# Editing an antibody against a Veillonella ribosomal protein domain

A methionine sits on one helix of this target, a flexible, oily side chain with a lysine and an arginine for neighbors. The target is a ribosomal protein eL8/eL30/eS12/Gadd45 domain-containing protein from Veillonella, possibly just one domain of it. The binder is an antibody Fv.

Target sequence: MEIEVLTSAKKTIGAKQTSKAIMRGEVQMVFVANNSDDRVVLPILELCEKHAVPVNQEHSMEELGKAGKIKVKAAAIGVLR

Starting antibody: VH: QVQLLESGGGLVQPGRSLRLSCAASGFTISIYGMHWVRQPPGKGLEWVSGSSADGSDTVYADSVKGRFTISRDSAKNSLHLQMNSLRVEDTALYYCAKDFLGAIGDDDFGAPFEIWGQGTMVTVSS VL: AIRMTQSPSSLSASVGDRVTITCRASQSIDDDLNWYQQKPGKAPNLLIYAASTLESGVPSRFSGSGSGTDFTLTISSLQPEDFATYYCQQSDRKPVTFGGGTKVEIK

Co-folded model of the target and the binder:
Amino acid sequence: MEIEVLTSAKKTIGAKQTSKAIMRGEVQMVFVANNSDDRVVLPILELCEKHAVPVNQEHSMEELGKAGKIKVKAAAIGVLR
Amino acid sequence: QVQLLESGGGLVQPGRSLRLSCAASGFTISIYGMHWVRQPPGKGLEWVSGSSADGSDTVYADSVKGRFTISRDSAKNSLHLQMNSLRVEDTALYYCAKDFLGAIGDDDFGAPFEIWGQGTMVTVSS
Amino acid sequence: AIRMTQSPSSLSASVGDRVTITCRASQSIDDDLNWYQQKPGKAPNLLIYAASTLESGVPSRFSGSGSGTDFTLTISSLQPEDFATYYCQQSDRKPVTFGGGTKVEIK
Repeated sequence: MEIEVLTSAKKTIGAKQTSKAIMRGEVQMVFVANNSDDRVVLPILELCEKHAVPVNQEHSMEELGKAGKIKVKAAAIGVLR
Repeated sequence: QVQLLESGGGLVQPGRSLRLSCAASGFTISIYGMHWVRQPPGKGLEWVSGSSADGSDTVYADSVKGRFTISRDSAKNSLHLQMNSLRVEDTALYYCAKDFLGAIGDDDFGAPFEIWGQGTMVTVSS
Repeated sequence: AIRMTQSPSSLSASVGDRVTITCRASQSIDDDLNWYQQKPGKAPNLLIYAASTLESGVPSRFSGSGSGTDFTLTISSLQPEDFATYYCQQSDRKPVTFGGGTKVEIK
């Protein structure tokens, strides 16, 4: 799944909302920033593995924010089912 | 293999202090929220205290506030509970627990406790 | 603090029975409700989180439902290894709180 889908996809913004959605089984894929703090990233990666959710980590917080048309940088974005 | 091992319990008189330790292996505690939960003999679970991953946010049950202090030692990969001014009502098996995430309810969100230790017994009796 | 009221406090059941345990929160906790199983002499184990999501390795006879204030744990066909005490726990906000527990005993 390419980053461009974030413009129009139903999605969660930020580590907290994304983590909640993963725990509920609502997420088909997660984008995790490649320049975020390990304390934010590693729990999300573990949840994704636990729920068999694919992860893309090719993009920075700035790139994820721009692609999702978000006014702030984003550490994680969840694409909802 | 992920494990939590508590230690430091014992028999103490009211008004005295104890320091509990929880050694973590198989994961790095500085990434996750960590908690102390106690269970008096024959009774239910009572949450005691929690610490966010970086230690910047700590929370206490009202029954222990001002007497207990939760802390972390990242170099030793351990969690601690300093228990001062102990009372008979503090008698319990004390568990250490790891949650899924790094935050401790400061954002209207907490995580379930994924991994528990076996507990260390604290008995407060004169 | 959010009070968690669990019922019943105990029940007796036979192997094969359907068992239902309820948990009520004093105010809305959305779906931030977790269930734990504890056997005598052992630490609690996580069964269900986010109200209805089964933890890895938990048998499918366990299910959770509810949101807001009213939650239910169901064991569809009780097995010998399910005789234990069950606790609900809200993780929506601090301080974290547990229900009083439900002991499931052999009839």

Every structure and binding outcome here comes from prediction, not measurement. Numbering runs sequentially along each chain, and antibody residues are labelled heavy-chain or light-chain. Each design is compared with the parent sequence, the best one so far.

## Heavy-chain K98L with light-chain D31Y, Y49F and T53V

Imagine a binder that differs from the parent sequence only by these edits. How would its predicted affinity compare?

Result: Far lower, and the edits are dropped.

In the parent sequence, light-chain D31 in CDR-L1 forms a salt bridge with target R24. Light-chain Y49, in the framework, hydrogen-bonds to target H51, and light-chain T53 in CDR-L2 to the backbone of target M23. Heavy-chain K98 in CDR-H3 only grazes target E46. All these side chains lose their charge or hydroxyl, but the variant has no reliable pose, and the blame cannot be divided.

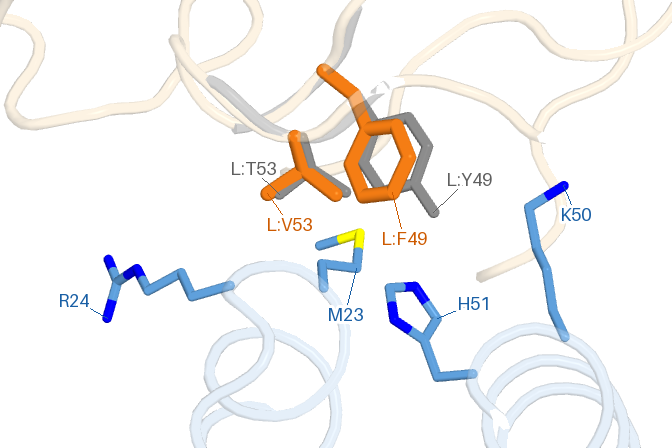
Light-chain Y49F and T53V overlaid on the parent pose near target M23, R24, K50 and H51, with old side chains gray, new ones orange and target residues blue. Each close-up shows one of several predicted models, with close polar atoms joined by dashes; the text counts only contacts that most of the models share.

## Heavy-chain F100Y and D107Y

In which direction do these CDR-H3 edits push predicted binding?

Result: Sharply downward, so the parent sequence stays.

Heavy-chain F100 rests against target M23, L47 and K50, while heavy-chain D107 lies against target K16. One edit brings a hydroxyl to a largely oily patch, and the other removes an acid beside a lysine. Either could cost something, and no dependable pose emerges to say which.

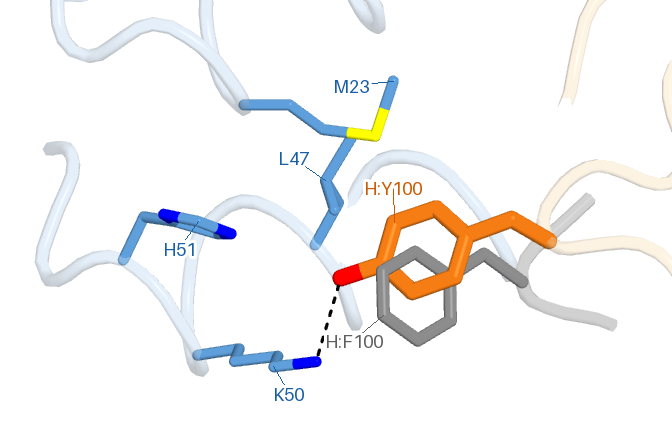
Heavy-chain F100Y with target M23, L47, K50 and H51.

## Heavy-chain Y32R, D107K, D108S and F109L

With these edits, would the antibody be expected to hold the target more firmly?

Result: No, far less firmly. None is kept.

Heavy-chain Y32 in CDR-H1 covers target P43 and hydrogen-bonds to E46. The other edits fall in CDR-H3 near target K16, where they remove two acids and add a lysine. Charge repulsion and the loss of the tyrosine ring are both plausible causes, though the variant cannot be placed with confidence.

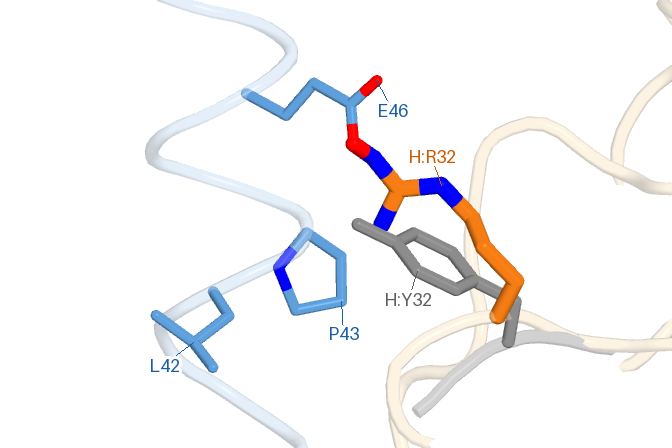
Heavy-chain Y32R with target L42, P43 and E46.

## Heavy-chain K98L

Suppose this is the only edit. How would predicted affinity compare?

Result: Far lower, and the lysine stays.

Its faint contact with target E46 hardly explains the loss of a reliable pose. Sitting at the base of CDR-H3, the lysine may support the loop or offset the like charges of heavy-chain E114 and target E46. This edit could account for the first design's outcome by itself, leaving those light-chain edits unjudged.

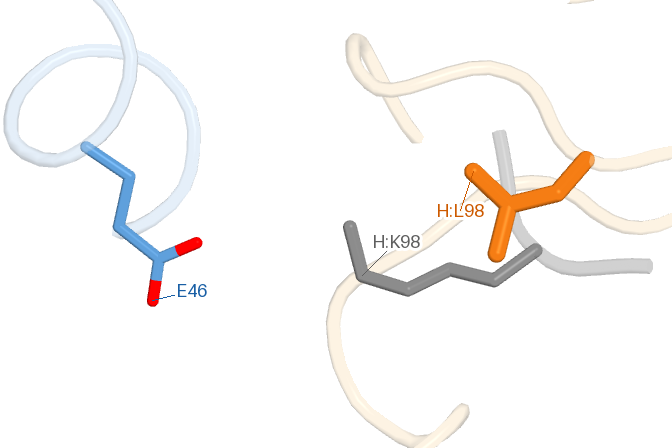
Heavy-chain K98L with target E46.

## Heavy-chain Y32S

Which way does this CDR-H1 edit move predicted binding?

Result: Steeply downward. It is discarded.

Serine keeps a hydroxyl but is probably too short to cover target P43 or reach E46 as tyrosine does, and no trustworthy pose remains. Aromatic rings sit well against proline, so the ring is a likely part of what this position needs.

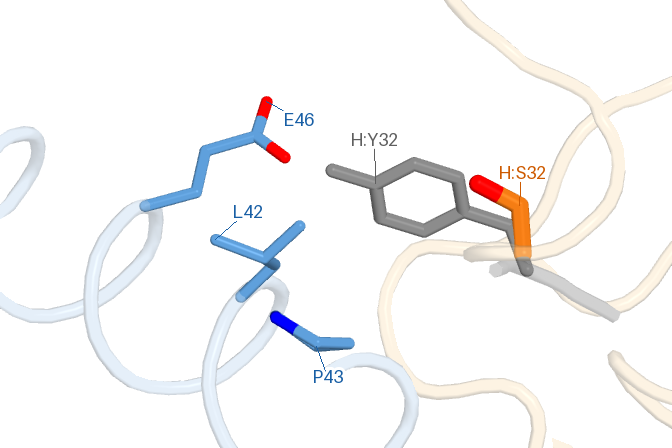
Heavy-chain Y32S overlaid on the parent pose near target L42, P43 and E46.

## Heavy-chain D107Y

Would this edit alone give a firmer predicted hold?

Result: Yes, firmer. It joins the parent sequence.

The aspartate touched target K16, whereas the tyrosine makes no consistent target contact. Elsewhere, heavy-chain I104 settles against target R39 as heavy-chain D54 leaves it. The benefit may therefore be indirect, through the shape of CDR-H3. It also shifts suspicion for the earlier paired design toward heavy-chain F100Y.

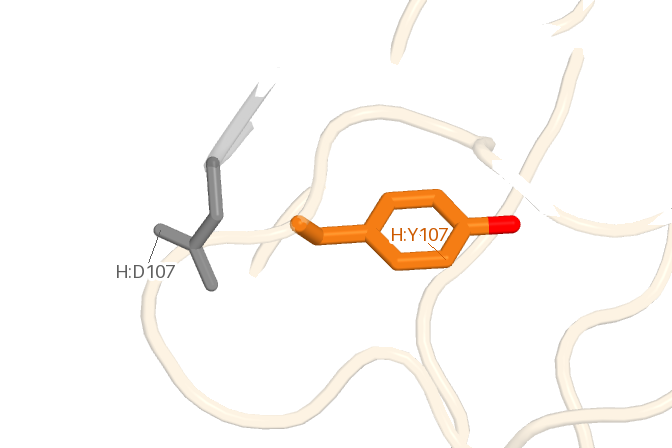
Heavy-chain D107Y, with the old binder overlaid on the new pose and no target residue close enough to draw.

## Heavy-chain I31W, F100D and G102W with light-chain Y49L

Picture the parent sequence with these edits. Where would its predicted affinity fall in comparison?

Result: Far lower, so nothing carries forward.

Heavy-chain I31 in CDR-H1 nestles against target R39, L42 and P43, and heavy-chain G102 skims R39 and P43. Tryptophans at both positions could crowd that surface. Meanwhile, heavy-chain D100 would put a charge beside target M23 and L47, and light-chain L49 cannot hydrogen-bond to H51 through its side chain. Without a credible pose, these remain guesses.

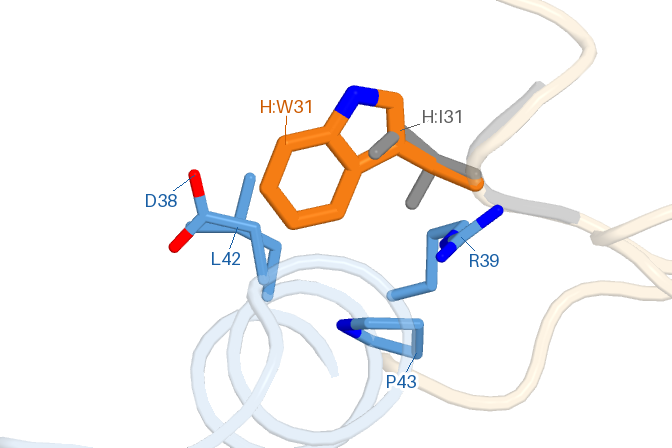
Heavy-chain I31W overlaid on the parent pose near target D38, R39, L42 and P43.

## Heavy-chain A53G with light-chain D32V, T53S and K94R

In which direction does this set send predicted binding?

Result: Far downward, and the set is dropped.

Light-chain D32V in CDR-L1 removes the acid paired with target K20, and heavy-chain A53G in CDR-H2 removes a methyl resting on target R39. Light-chain T53S keeps the hydroxyl used to bind the target M23 backbone, while light-chain K94 has no regular target contact. The salt bridge is a reasonable suspect, but there is no reliable pose to check.

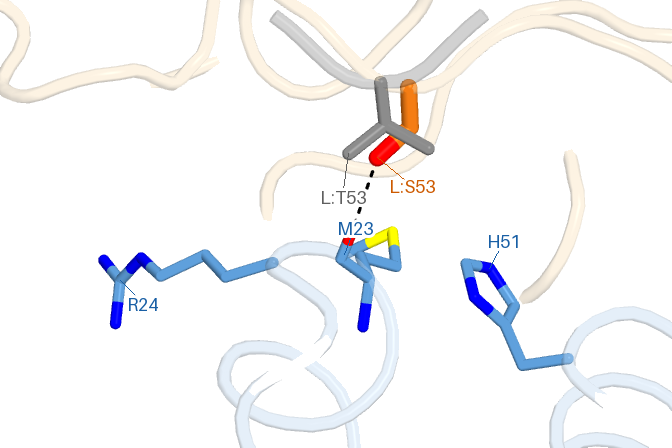
Light-chain T53S with target M23, R24 and H51.

## Heavy-chain F100M with light-chain D31L

Is this pair expected to tighten the antibody's hold?

Result: Yes, it holds more firmly in the prediction. Both edits are kept.

Heavy-chain M100 retains contact with target M23 and L47, an oily surface that should suit a flexible nonpolar side chain. It draws back from target K50, which gains a salt bridge with heavy-chain E114. Light-chain L31 still leans on target R24, and neighboring light-chain D32 takes over the salt bridge. Neither edit can claim the gain alone.

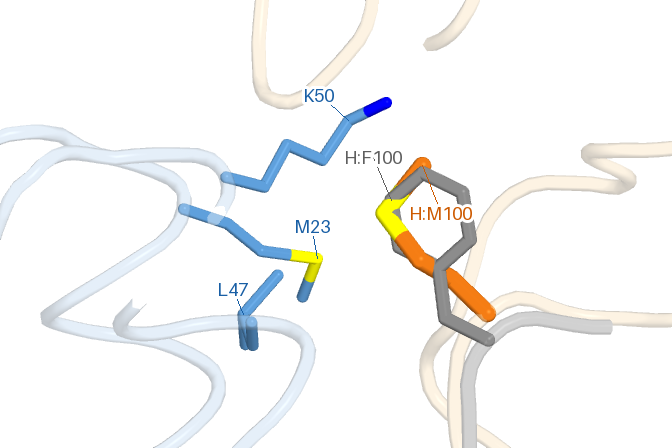
Heavy-chain F100M with target M23, L47 and K50.

## Heavy-chain Y32W and A103G with light-chain D92N and R93S

Imagine these edits on the current parent sequence. How would predicted affinity compare?

Result: Higher, and this design becomes the parent sequence.

Heavy-chain W32 gives up tyrosine's hydrogen bond but lays its broader ring against target P43 and E46. Heavy-chain G103 forms a backbone-to-backbone hydrogen bond with target R39, where alanine had no lasting contact. Glycine's flexibility may allow that approach.

In CDR-L3, light-chain D92 only brushed target K20, and neither new residue engages the target. The salt bridge between heavy-chain E114 and target K50 disappears. Credit belongs to the set.

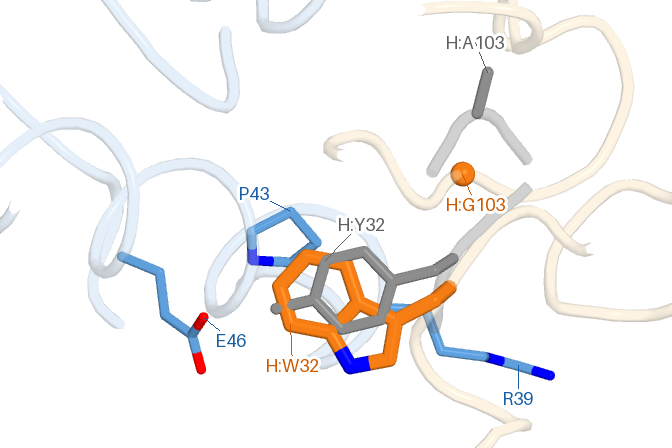
Heavy-chain Y32W and A103G with target R39, P43 and E46.

## Heavy-chain I31V with light-chain S91D

Which way does this pair push predicted binding?

Result: Downward, so neither edit is kept.

The shorter heavy-chain V31 still meets target R39, L42 and P43 but no longer reaches D38, and heavy-chain I104 loses target D37. Light-chain position 91 in CDR-L3 gains a backbone hydrogen bond with target K20, and heavy-chain L101 picks up M23. Those gains may not repay the thinner packing around D37 and D38, although neither edit is tested alone.

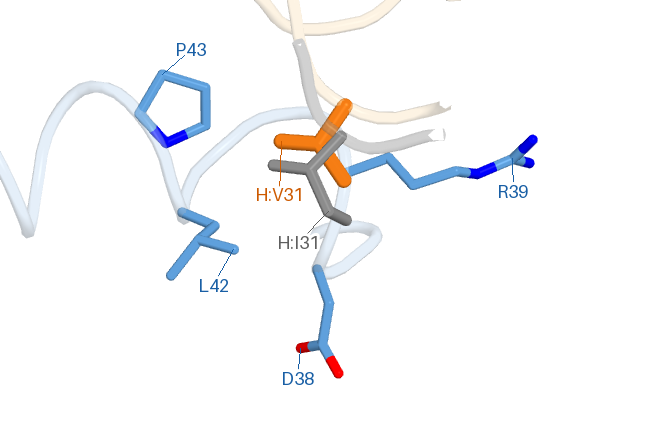
Heavy-chain I31V with target D38, R39, L42 and P43.

## Light-chain P95S

Would this CDR-L3 edit make the predicted grip firmer?

Result: No, about as firm as before. The parent sequence is unchanged.

Neither proline nor serine holds a contact with the target here. Heavy-chain I104 again loses target D37, which suggests that this contact alone matters little.

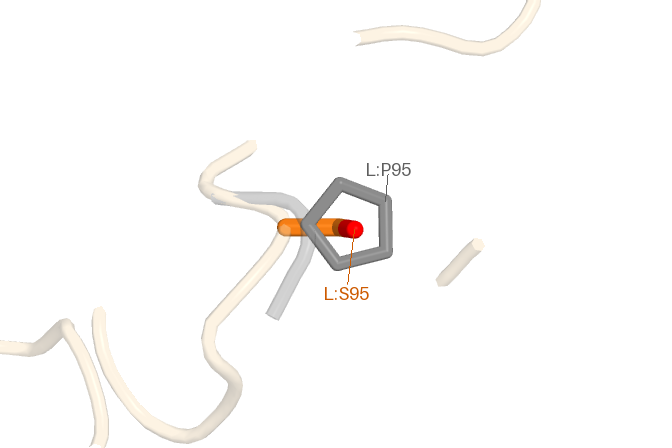
Light-chain P95S, with no target residue close enough to draw.

## Heavy-chain I31E, L101R and G102D with light-chain D32E

Consider a binder carrying these edits. How would its predicted affinity compare?

Result: Far lower, and they are set aside.

Heavy-chain I31, L101 and G102 all lie near target P43, with the first also against L42 and the second grazing L47. Burying charges on this nonpolar surface is probably costly. Light-chain D32E lengthens the acid that bridges target K20 and R24. No convincing pose is found, so the individual effects are unknown.

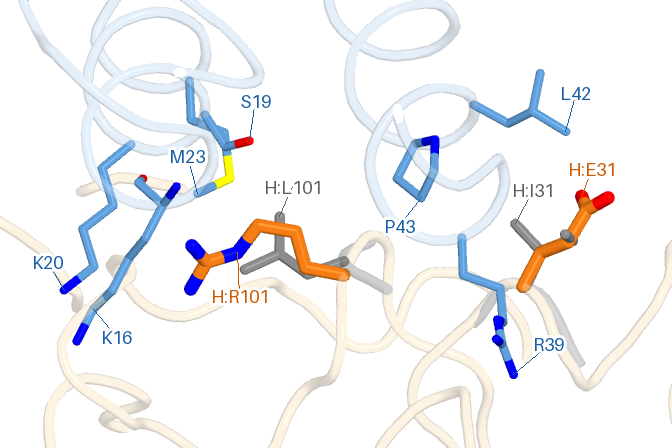
Heavy-chain I31E and L101R overlaid on the parent pose near target K16, S19, K20, M23, R39, L42 and P43.

## Heavy-chain S30F, I31R and Y107R with light-chain E55S

In which direction do these edits move predicted binding?

Result: Strongly downward. The parent sequence stands.

Heavy-chain F30 in CDR-H1 rests on target R39, which serine only brushed. But heavy-chain R31 loses target D38 and P43 and brings a positive charge beside R39. Heavy-chain position 107 still makes no contact.

Light-chain E55S in CDR-L2 removes a salt bridge to target K50, which also slips from light-chain Y49. Heavy-chain E114 pairs with K50 instead, apparently without making up for the losses.

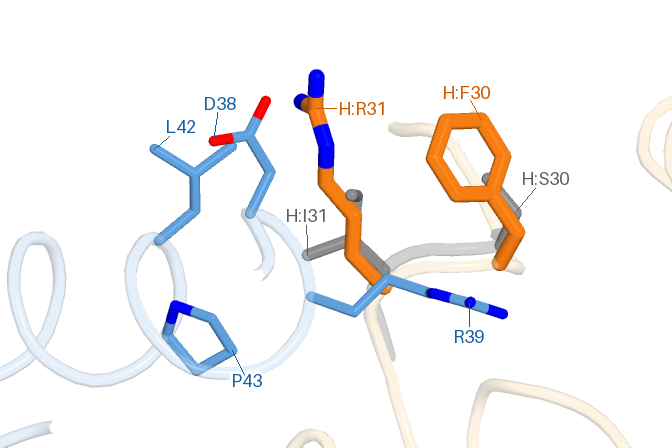
Heavy-chain I31R and S30F with target D38, R39, L42 and P43.

## Heavy-chain S30Y and M100Y with light-chain D32G and Y49Q

Had these edits been made, would the modelled hold be firmer?

Result: No, far less firm. They are not kept.

Heavy-chain Y30 reaches target R39, and heavy-chain Y100 presses on M23 and L47, which methionine touches only lightly in the parent sequence. Light-chain G32 loses the salt bridges to target K20 and R24. Light-chain Q49 keeps the hydrogen bond to H51 but loses the ring's packing against M23, K50 and H51.

Light-chain A50 also leaves target M23, and light-chain E55 leaves K50. New salt bridges, from light-chain D30 to R24 and heavy-chain E114 to K50, seem a poor exchange for this loosened light-chain interface.

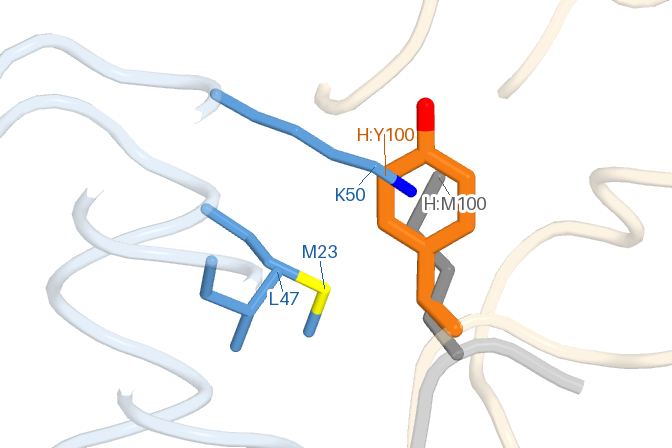
Heavy-chain M100Y with target M23, L47 and K50.

## The best design

The best design carries heavy-chain Y32W, F100M, A103G and D107Y with light-chain D31L, D92N and R93S. It is predicted to bind far better than the starting antibody, with a confidently modelled interface.

Final antibody: VH: QVQLLESGGGLVQPGRSLRLSCAASGFTISIWGMHWVRQPPGKGLEWVSGSSADGSDTVYADSVKGRFTISRDSAKNSLHLQMNSLRVEDTALYYCAKDMLGGIGDYDFGAPFEIWGQGTMVTVSS VL: AIRMTQSPSSLSASVGDRVTITCRASQSIDLDLNWYQQKPGKAPNLLIYAASTLESGVPSRFSGSGSGTDFTLTISSLQPEDFATYYCQQSNSKPVTFGGGTKVEIK

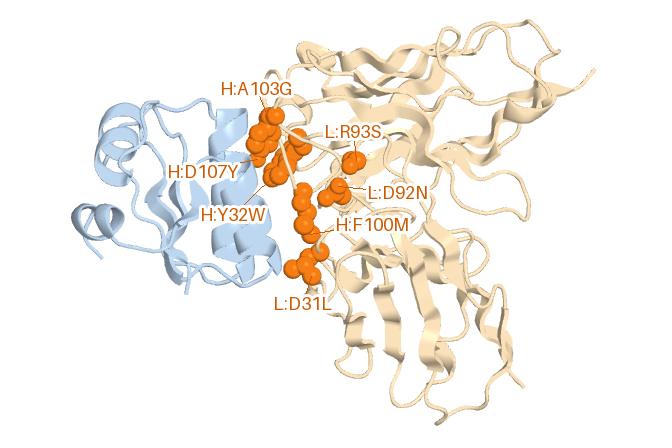
The final complex, with the target pale blue, the binder pale orange and side chains that differ from the start shown as orange spheres.

## What this target wants

Around target R39, L42 and P43, the predictions favor close nonpolar packing: isoleucine at heavy-chain 31 and an aromatic ring at 32. Heavy-chain A53 and I104 flank R39, and G103 bonds to its backbone.

Around target M23, they favor methionine at heavy-chain 100, alongside heavy-chain P112 and light-chain Y49 and A50. Light-chain Y49 also hydrogen-bonds to H51, and light-chain T53 to the M23 backbone.

The target's basic residues are met by acids: light-chain D32 for K20 and R24, light-chain E55 for K50, and heavy-chain D108 for K16. Not every nearby acid is needed, since the predictions favor tyrosine at heavy-chain 107 and accept leucine at light-chain 31.

The clearest edits to avoid are heavy-chain K98L and Y32S, each strongly disfavored alone. The predictions also discourage replacing heavy-chain I31 or light-chain D32 and Y49, and putting tyrosine or aspartate at heavy-chain 100, though that evidence comes only from combined edits.